Minibinder designs against the phosphohistidine phosphatase SixA

The starting design was a 71-residue minibinder that laid two helices against SixA from Boudabousia liubingyangii. All structures and binding effects described here were predicted by computation, and none is an experimental result.

Target sequence: MCDMRNTIVLVRHSTAERFSANGDLGRALTPEGQEQAIELGKLLVKELGPSVDCLVASHAVRAQETADAIGQNLKIENLWMDRAIYDSDVDSLREIVHSCERKTLVIVGHEPTISVFAAALICDDCPGRELVYGGVPTASAIVLKTDLPFDQVCCGSCDLEAFLHAEIG

Starting design: MKKIKELEEKIEQLEELIKQLPKLAKMIFKQLEYMAKGEKNAKRIVKILIPFFFNSIKKIEKVEEEIKKLL

Predicted structure:
């Protein structure tokens, strides 16, 4: 059965190396982080079905690698990078959501902004809302649903559909 | 030794939490600026950000206590 509701998925990139010769932007996923991101893609297929319309990731290497690893199992029709996600605030992420003209959008970004944005979007009385307070682990996906068009999404306008976290083993 | 790996993991967790504090503070200051300009959503976001900031401090304190127990 096809879910007709607009879907926003907020992903914290998977586990990355502590160091990079190319600075913070160049920090790549650990081998464990690669496996976690592949597993997260499988969890997303079970939750959303085999494909999503759009995925936008931070240009940080660890976010790009997370997106690519998710894409091994979840078909992503349109994938691109947006530099605004790297040092984003909630307004930057809101603008990305507002510019989406499709039904399913995945954003791969960083803490603390992913968690704060999720908290801002989730309705005040939604069960499980507390799961995002104080941050989420790497390789977590926060699945939000809304009846609003993406350009009308605002604070408190989304339901928390699922919280997914990839573990190895 | 299991305790050494646990200590390394806790120190990495602590470093990660500490790195988030300046980012949260910057978000708070930006939203306070929006509140001064009359932006209605800014107050709601500040009310989210303040507990996030204090919860991060509480997590840091808890991790510090766990590290002390391992030593």
């Amino acid at each position: 059965m096809c879910d007709m509701r607009n879907t926003i998925v907020l992903v914290r990139h998977s586990t990355a190396e502590r160091f990079s010769a190319n600075g913070d932007l160049g920090r790549a996923l650990t081998p464990e982080g690669q496996e976690q991101a592949i597993e997260l893609g499988k969890l997303l297929v079970k939750e959303l079905g085999p494909s999503v319309d759009c995925l936008v990731a931070s240009h940080a290497v660890r976010a790009q690698e997370t997106a690519d690893a998710i894409g091994q199992n979840l078909k992503i029709e349109n994938l691109w990078m947006d530099r605004a996600i790297y040092d984003s605030d909630v307004d930057s992420l809101r603008e990305i959501v507002h510019s989406c003209e499709r039904k399913t959008l995945v954003i791969v970004g960083h803490e603390p902004t992913i968690s704060v944005f999720a908290a801002a979007l989730i309705c005040d009385d939604c069960p499980g809302r507390e799961l995002v307070y104080g941050g989420v682990p790497t390789a977590s996906a926060i699945v939000l649903k809304t009846d609003l068009p993406f350009d009308q999404v605002c604070c408190g306008s989304c339901d928390l559909e699922a919280f997914l976290h990839a573990e190895i083993g | 030794m299991k305790k050494i790996k646990e200590l390394e993991e806790k120190i990495e967790q602590l470093e990660e939490l500490i790195k988030q504090l300046p980012k949260l503070a910057k978000m708070i200051f930006k939203q306070l600026e929006y509140m001064a300009k009359g932006e209605k959503n800014a107050k709601r976001i500040v009310k989210i950000l303040i507990p996030f900031f204090f919860n991060s401090i509480k997590k840091i304190e808890k991790v510090e206590e766990e590290i002390k127990k391992l030593l």

On the binder's first helix, Q20, K23 and L24 rested against target P112, and M27 against target T113 and V116. Salt bridges flanked this stretch, joining binder E15 to target R18, binder E16 to target R12, and binder K30 to target D89.

On the second helix, binder I48 lay over target A119 and A120, and binder L49 over target V116. Binder F52 reached from that same target helix to the loop carrying Y133 and G134, where binder K59 hydrogen bonded to the glycine's backbone. Binder R44 paired with target D124, and binder I45 met target V90 and C155. Each set of mutations was made in the working design, the best so far, and compared with it.

1. K30R/Q31I/Y34L/R44F was predicted to bind far worse than the start. Binder R30 kept the salt bridge to target D89 but no longer packed against it, and I31 and L34 lost the faint contacts their predecessors had made around target D91. Phenylalanine at binder position 44 still touched target C155 but could not pair with D124. Losing that charge pair may have been costly, though the mutations could not be separated. The starting design was kept.

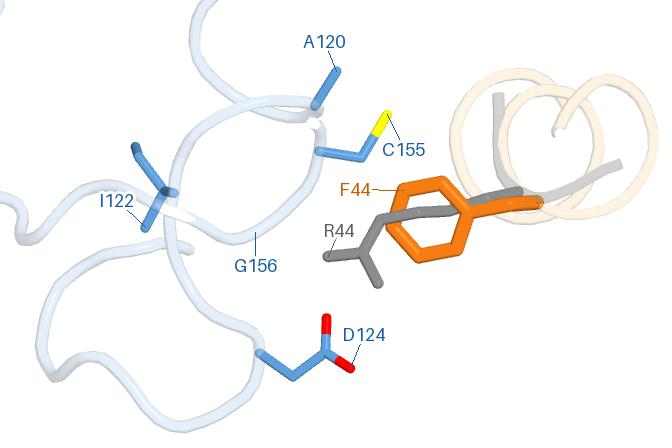
Binder mutation R44F near target A120, D124 and C155, with the old side chain in gray, the new one in orange and target residues in blue. Only one of the repeated predictions is pictured each time, with dashes for its possible hydrogen bonds; the text goes by what most predictions agree on, which may be fewer bonds.

2. E12W/Q31K made no appreciable difference in silico. Tryptophan lay against target R18, as the glutamate had. Binder K31 turned a glancing contact into a salt bridge with target D91, while neighboring K30 stopped packing against target D89. The gain and loss may have offset each other, and neither mutation was carried forward.

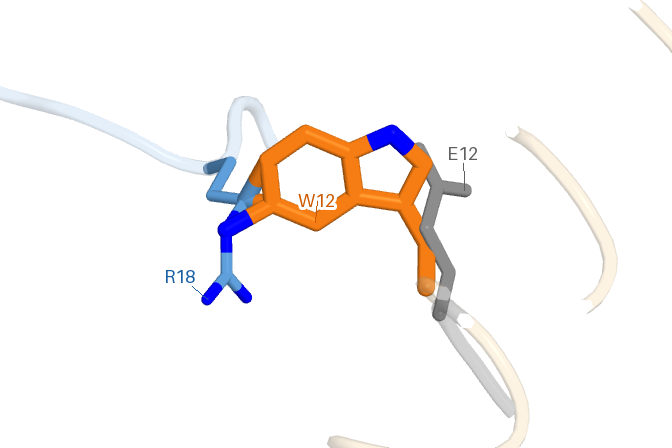
Binder mutation E12W beside target R18.

3. R44F/K59E underperformed the starting design in silico. Binder F44 sat against target A120 and C155, removing the arginine's close approach to the like-charged target R129 but also its salt bridge to D124. At position 59, glutamate could not donate the hydrogen bond that lysine had made to the target G134 backbone, and it lost steady contact. Either loss could have explained the result, and both mutations were dropped.

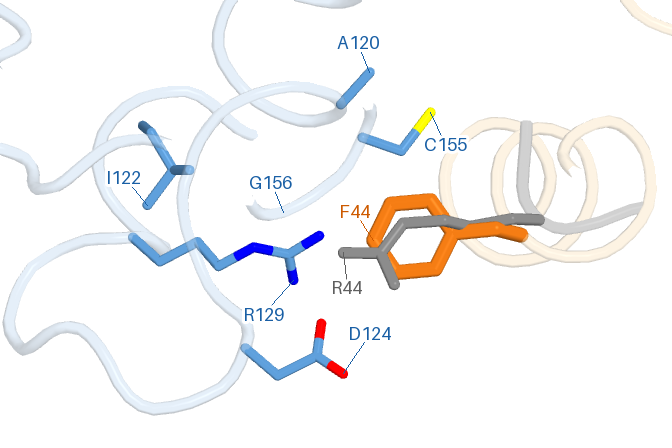
Binder mutation R44F among target A120, D124, R129 and C155.

4. N55I was predicted to bind better. The asparagine, about a turn beyond F52 on the binder's second helix, had only grazed target Y133 and G134, whereas isoleucine settled against both. An aromatic ring beside a glycine offers a surface that a nonpolar side chain can cover closely, which probably accounted for the gain. This became the working design.

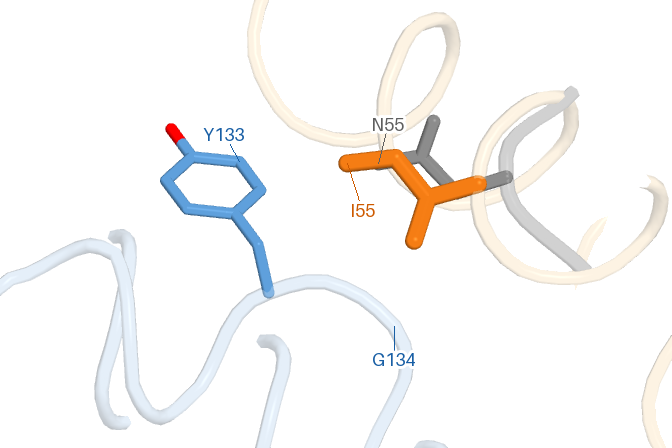
Binder mutation N55I next to target Y133 and G134.

5. With L24F/L49F, the binder was predicted to bind much worse. Binder F24 kept target P112 and added V116, while F49 kept target V116 and added V90. Binder M27, however, lost its own contact with that central V116. The two rings may have crowded a space that the leucines had filled well, so extra contacts did not mean a better fit. Both leucines stayed.

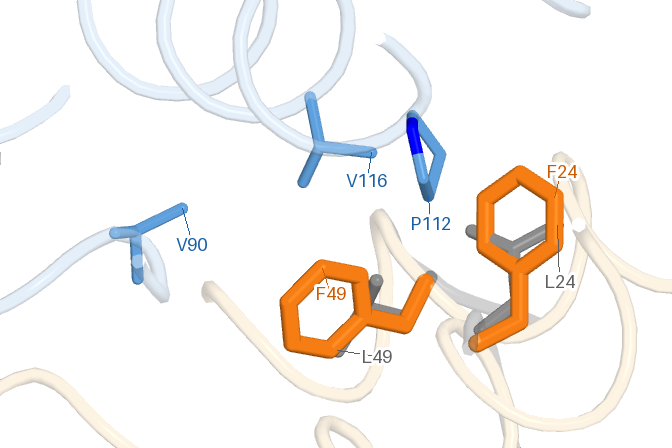
Binder mutations L24F and L49F around target V90, P112 and V116.

6. E8D/S56Y outperformed the working design in silico. Near the start of the binder's first helix, D8 formed a salt bridge with target R18, where the glutamate had made no lasting contact. On the second helix, Y56 covered target G134, which serine had hardly reached. Binder Q20 also gained packing on target E111, although binder K19 came near the like-charged target R27. The new charge pair and the ring over the glycine were both plausible contributors, and the mutations were carried forward together.

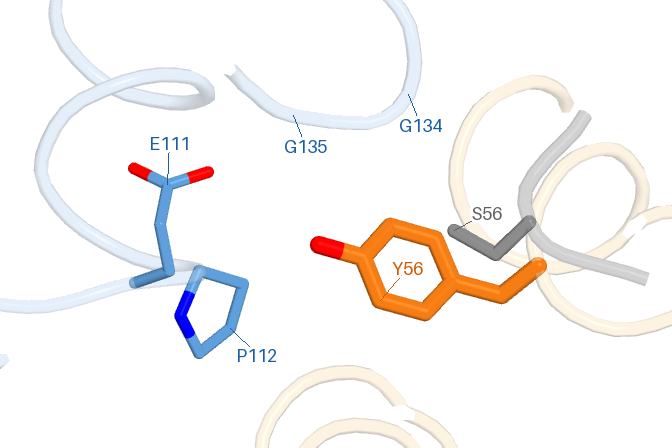
Binder mutation S56Y near target E111, P112, G134 and G135.

7. L49K on its own was predicted to bind far worse. The lysine still lay against target V116, so the contacts alone did not explain the drop. The likely cause was chemical: a charged group had replaced a branched hydrocarbon at a nonpolar site, where it would have to shed water without gaining a partner. Leucine was retained.

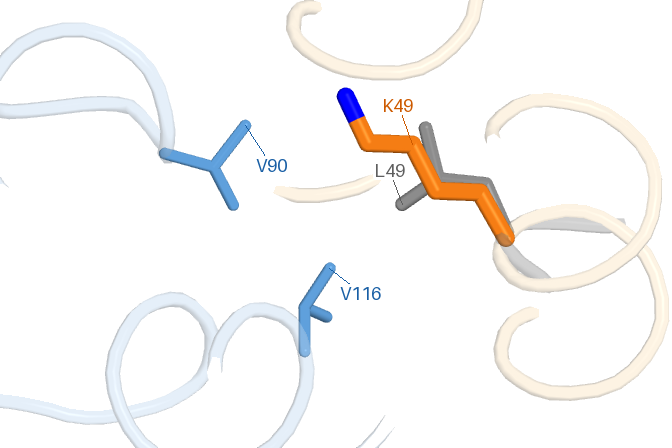
Binder mutation L49K beside target V90 and V116.

8. E16L/Q31N/Y34W/F52N underperformed in silico. Binder L16 gave up the salt bridge to target R12, N31 made no steady contact, and W34 packed against target D91 where tyrosine had hydrogen bonded to it. Binder N52 kept target Y133 and found a hydrogen bond to the G134 backbone, but no longer covered S115, V116 or A119. Small gains elsewhere, including binder Y56 reaching target G135, evidently did not compensate. Removing the broad phenylalanine contact was a reasonable suspect, though not isolated, and the set was discarded.

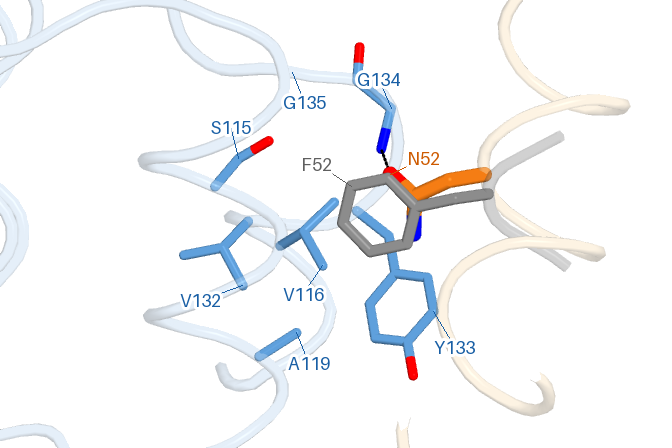
Binder mutation F52N near target S115, V116, A119, Y133 and G134.

9. E12A/E15D/Q20D/Y56L was predicted to bind worse. Every new side chain was smaller than the one it replaced. Binder A12 still touched target R18, but D15 lost its salt bridge there, D20 only brushed target E111 and P112, and L56 lost contact with target G134. The pattern suggested a general loss of reach, and the working design stood.

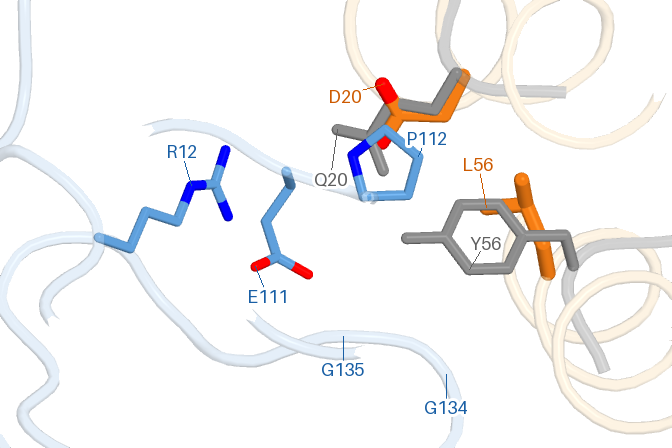
Binder mutations Q20D and Y56L with target R12, E111, P112 and G134.

10. N41D left the design predicted to bind about as well as before. On the binder's second helix, aspartate rested against target C155 just as the similarly shaped asparagine had, and binder Y34 gained packing on target D91. The site appeared to tolerate a negative charge without rewarding it. The mutation was not kept.

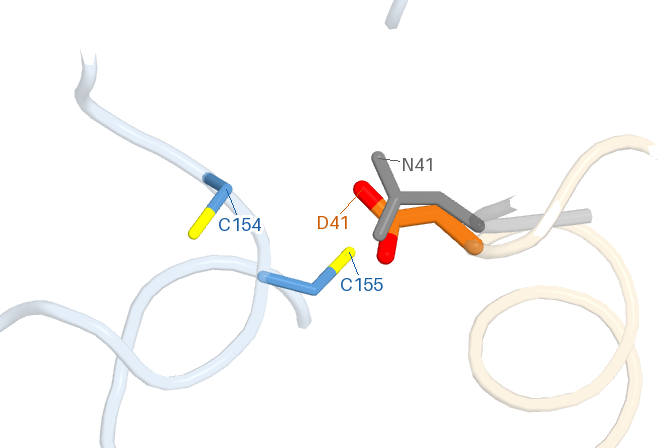
Binder mutation N41D beside target C154 and C155.

11. Q20E performed about level with the working design in silico. Glutamate preserved the packing on target E111 and P112 and added a salt bridge to target R12. Placing an acid beside target E111 may have canceled the benefit of that bridge. Glutamine stayed.

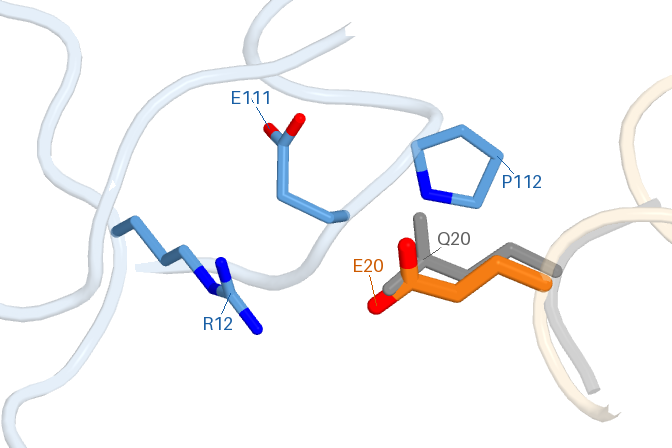
Binder mutation Q20E near target R12, E111 and P112.

12. D8M/E12S/I48S/L49M underperformed by a wide margin in silico. Binder M8 lost the salt bridge to target R18, although S12 hydrogen bonded to that arginine. Serine at position 48 scarcely reached the target, giving up the isoleucine's packing on A119, A120 and Y133, while M49 stayed on target V116. Uncovering that nonpolar patch probably hurt, but the share due to each mutation was unknown. None was adopted.

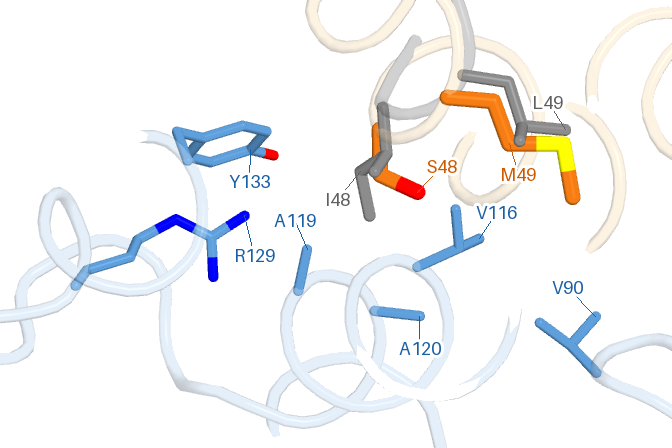
Binder mutations I48S and L49M near target V116, A119, A120 and Y133.

13. K30R was predicted to bind neither better nor worse. Arginine reproduced the lysine's packing and salt bridge with target D89, and binder M27 also came to touch that aspartate. Either long, positive side chain seemed to suit the site, making K30R an unlikely main cause of the drop in design 1. Lysine remained.

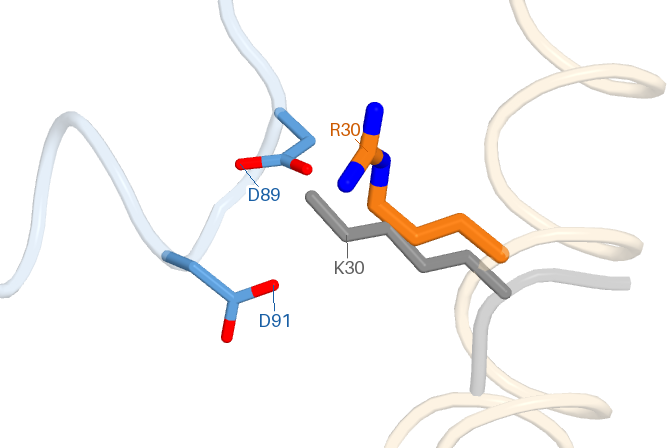
Binder mutation K30R beside target D89 and D91.

14. E12W/I45V/P51T/E64K was predicted to bind better. Binder W12 lay against target R18, a pairing that can benefit from the attraction between an aromatic ring and a positive charge. Binder V45 largely withdrew from target V90, T51 kept the proline's contact with target Y133, and K64 made no steady contact. Replacing a mid-helix proline restored a backbone hydrogen bond donor and may have eased the second helix into place. Binder R44 gained a hydrogen bond to the target A120 backbone and Y34 packed on target D91, while binder E15 and E16 lost their salt bridges and K19 no longer sat near target R27. No single mutation could be credited, particularly as E12W had brought no net gain alongside Q31K in design 2. All four entered the working design.

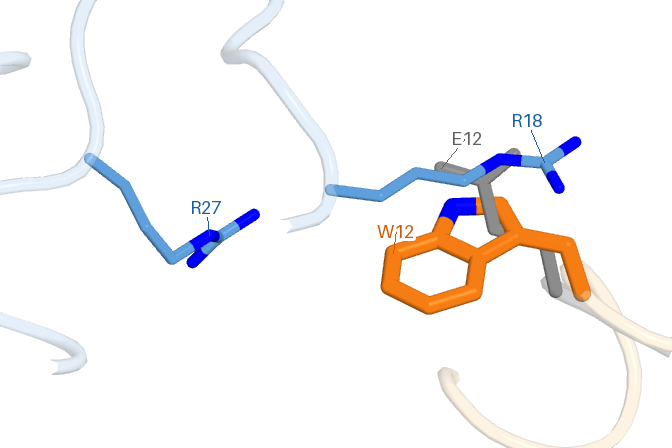
Binder mutation E12W near target R18 and R27.

15. W12Y/L24Y/R44F/L49V heavily underperformed the new working design in silico. Binder Y12, Y24 and V49 kept their respective target partners, R18, P112 and V116, so their contacts revealed little. Binder F44 packed on target A120 and C155 but forfeited the salt bridge to D124 and the hydrogen bonds to the A120 and I122 backbone. Binder K30 also lost a salt bridge to target D91. The missing arginine bonds and altered shapes at positions 24 and 49 could all have contributed, and the set was rejected.

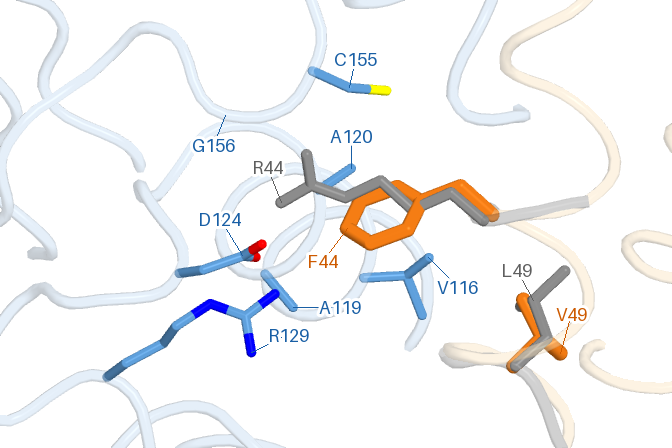
Binder mutations R44F and L49V near target V116, A120, D124 and C155.

16. Q20E, made this time in the updated working design, again showed no clear change in silico. Both glutamine and glutamate only skimmed target E111 and P112, and the salt bridge to target R12 seen in design 11 did not appear. The position seemed largely indifferent to this swap, which was not kept.

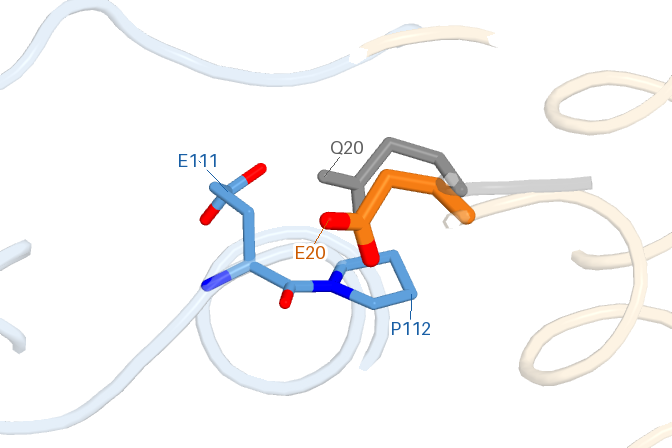
Binder mutation Q20E beside target E111 and P112.

The best overall was design 14, carrying E8D/E12W/I45V/P51T/N55I/S56Y/E64K. It was predicted to bind far better than the start, and its interface was modelled with confidence.

Final design: MKKIKELDEKIWQLEELIKQLPKLAKMIFKQLEYMAKGEKNAKRVVKILITFFFIYIKKIEKVKEEIKKLL

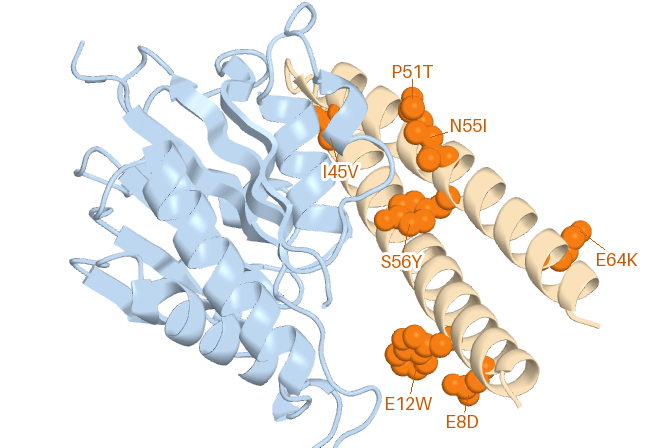
The whole final complex, with the target in pale blue, the binder in pale orange and side chains that differ from the start as orange spheres.

The predictions favored a closely fitted nonpolar center, with binder L24, M27, I48, L49 and F52 covering the target helix from P112 to A120. Leucine at position 49 was the clearest preference: lysine alone was very costly, and every design with another residue there fared far worse, though the others carried additional mutations. Designs with aromatic rings at position 24, or small polar residues at 48 or 52, also lost ground. Over the target's Y133 and G134 loop, the predictions favored isoleucine at binder position 55 and, less certainly, tyrosine at 56 and a lysine at 59 to bond with the backbone.

Around that center, the predictions favored charges matched to the target. Binder position 30 accepted lysine or arginine opposite target D89, and the best design met target R18 with D8, E9 and W12. Arginine at binder position 44 engaged target D124 and the nearby backbone, and every design with phenylalanine there underperformed, although that mutation was never tested alone. Extra charges at binder positions 20, 31 and 41 brought no predicted gain. The changes to avoid, on these predictions, were burying a charge against target V116, crowding or hollowing out the packing around it, and giving up the polar contacts of binder R44.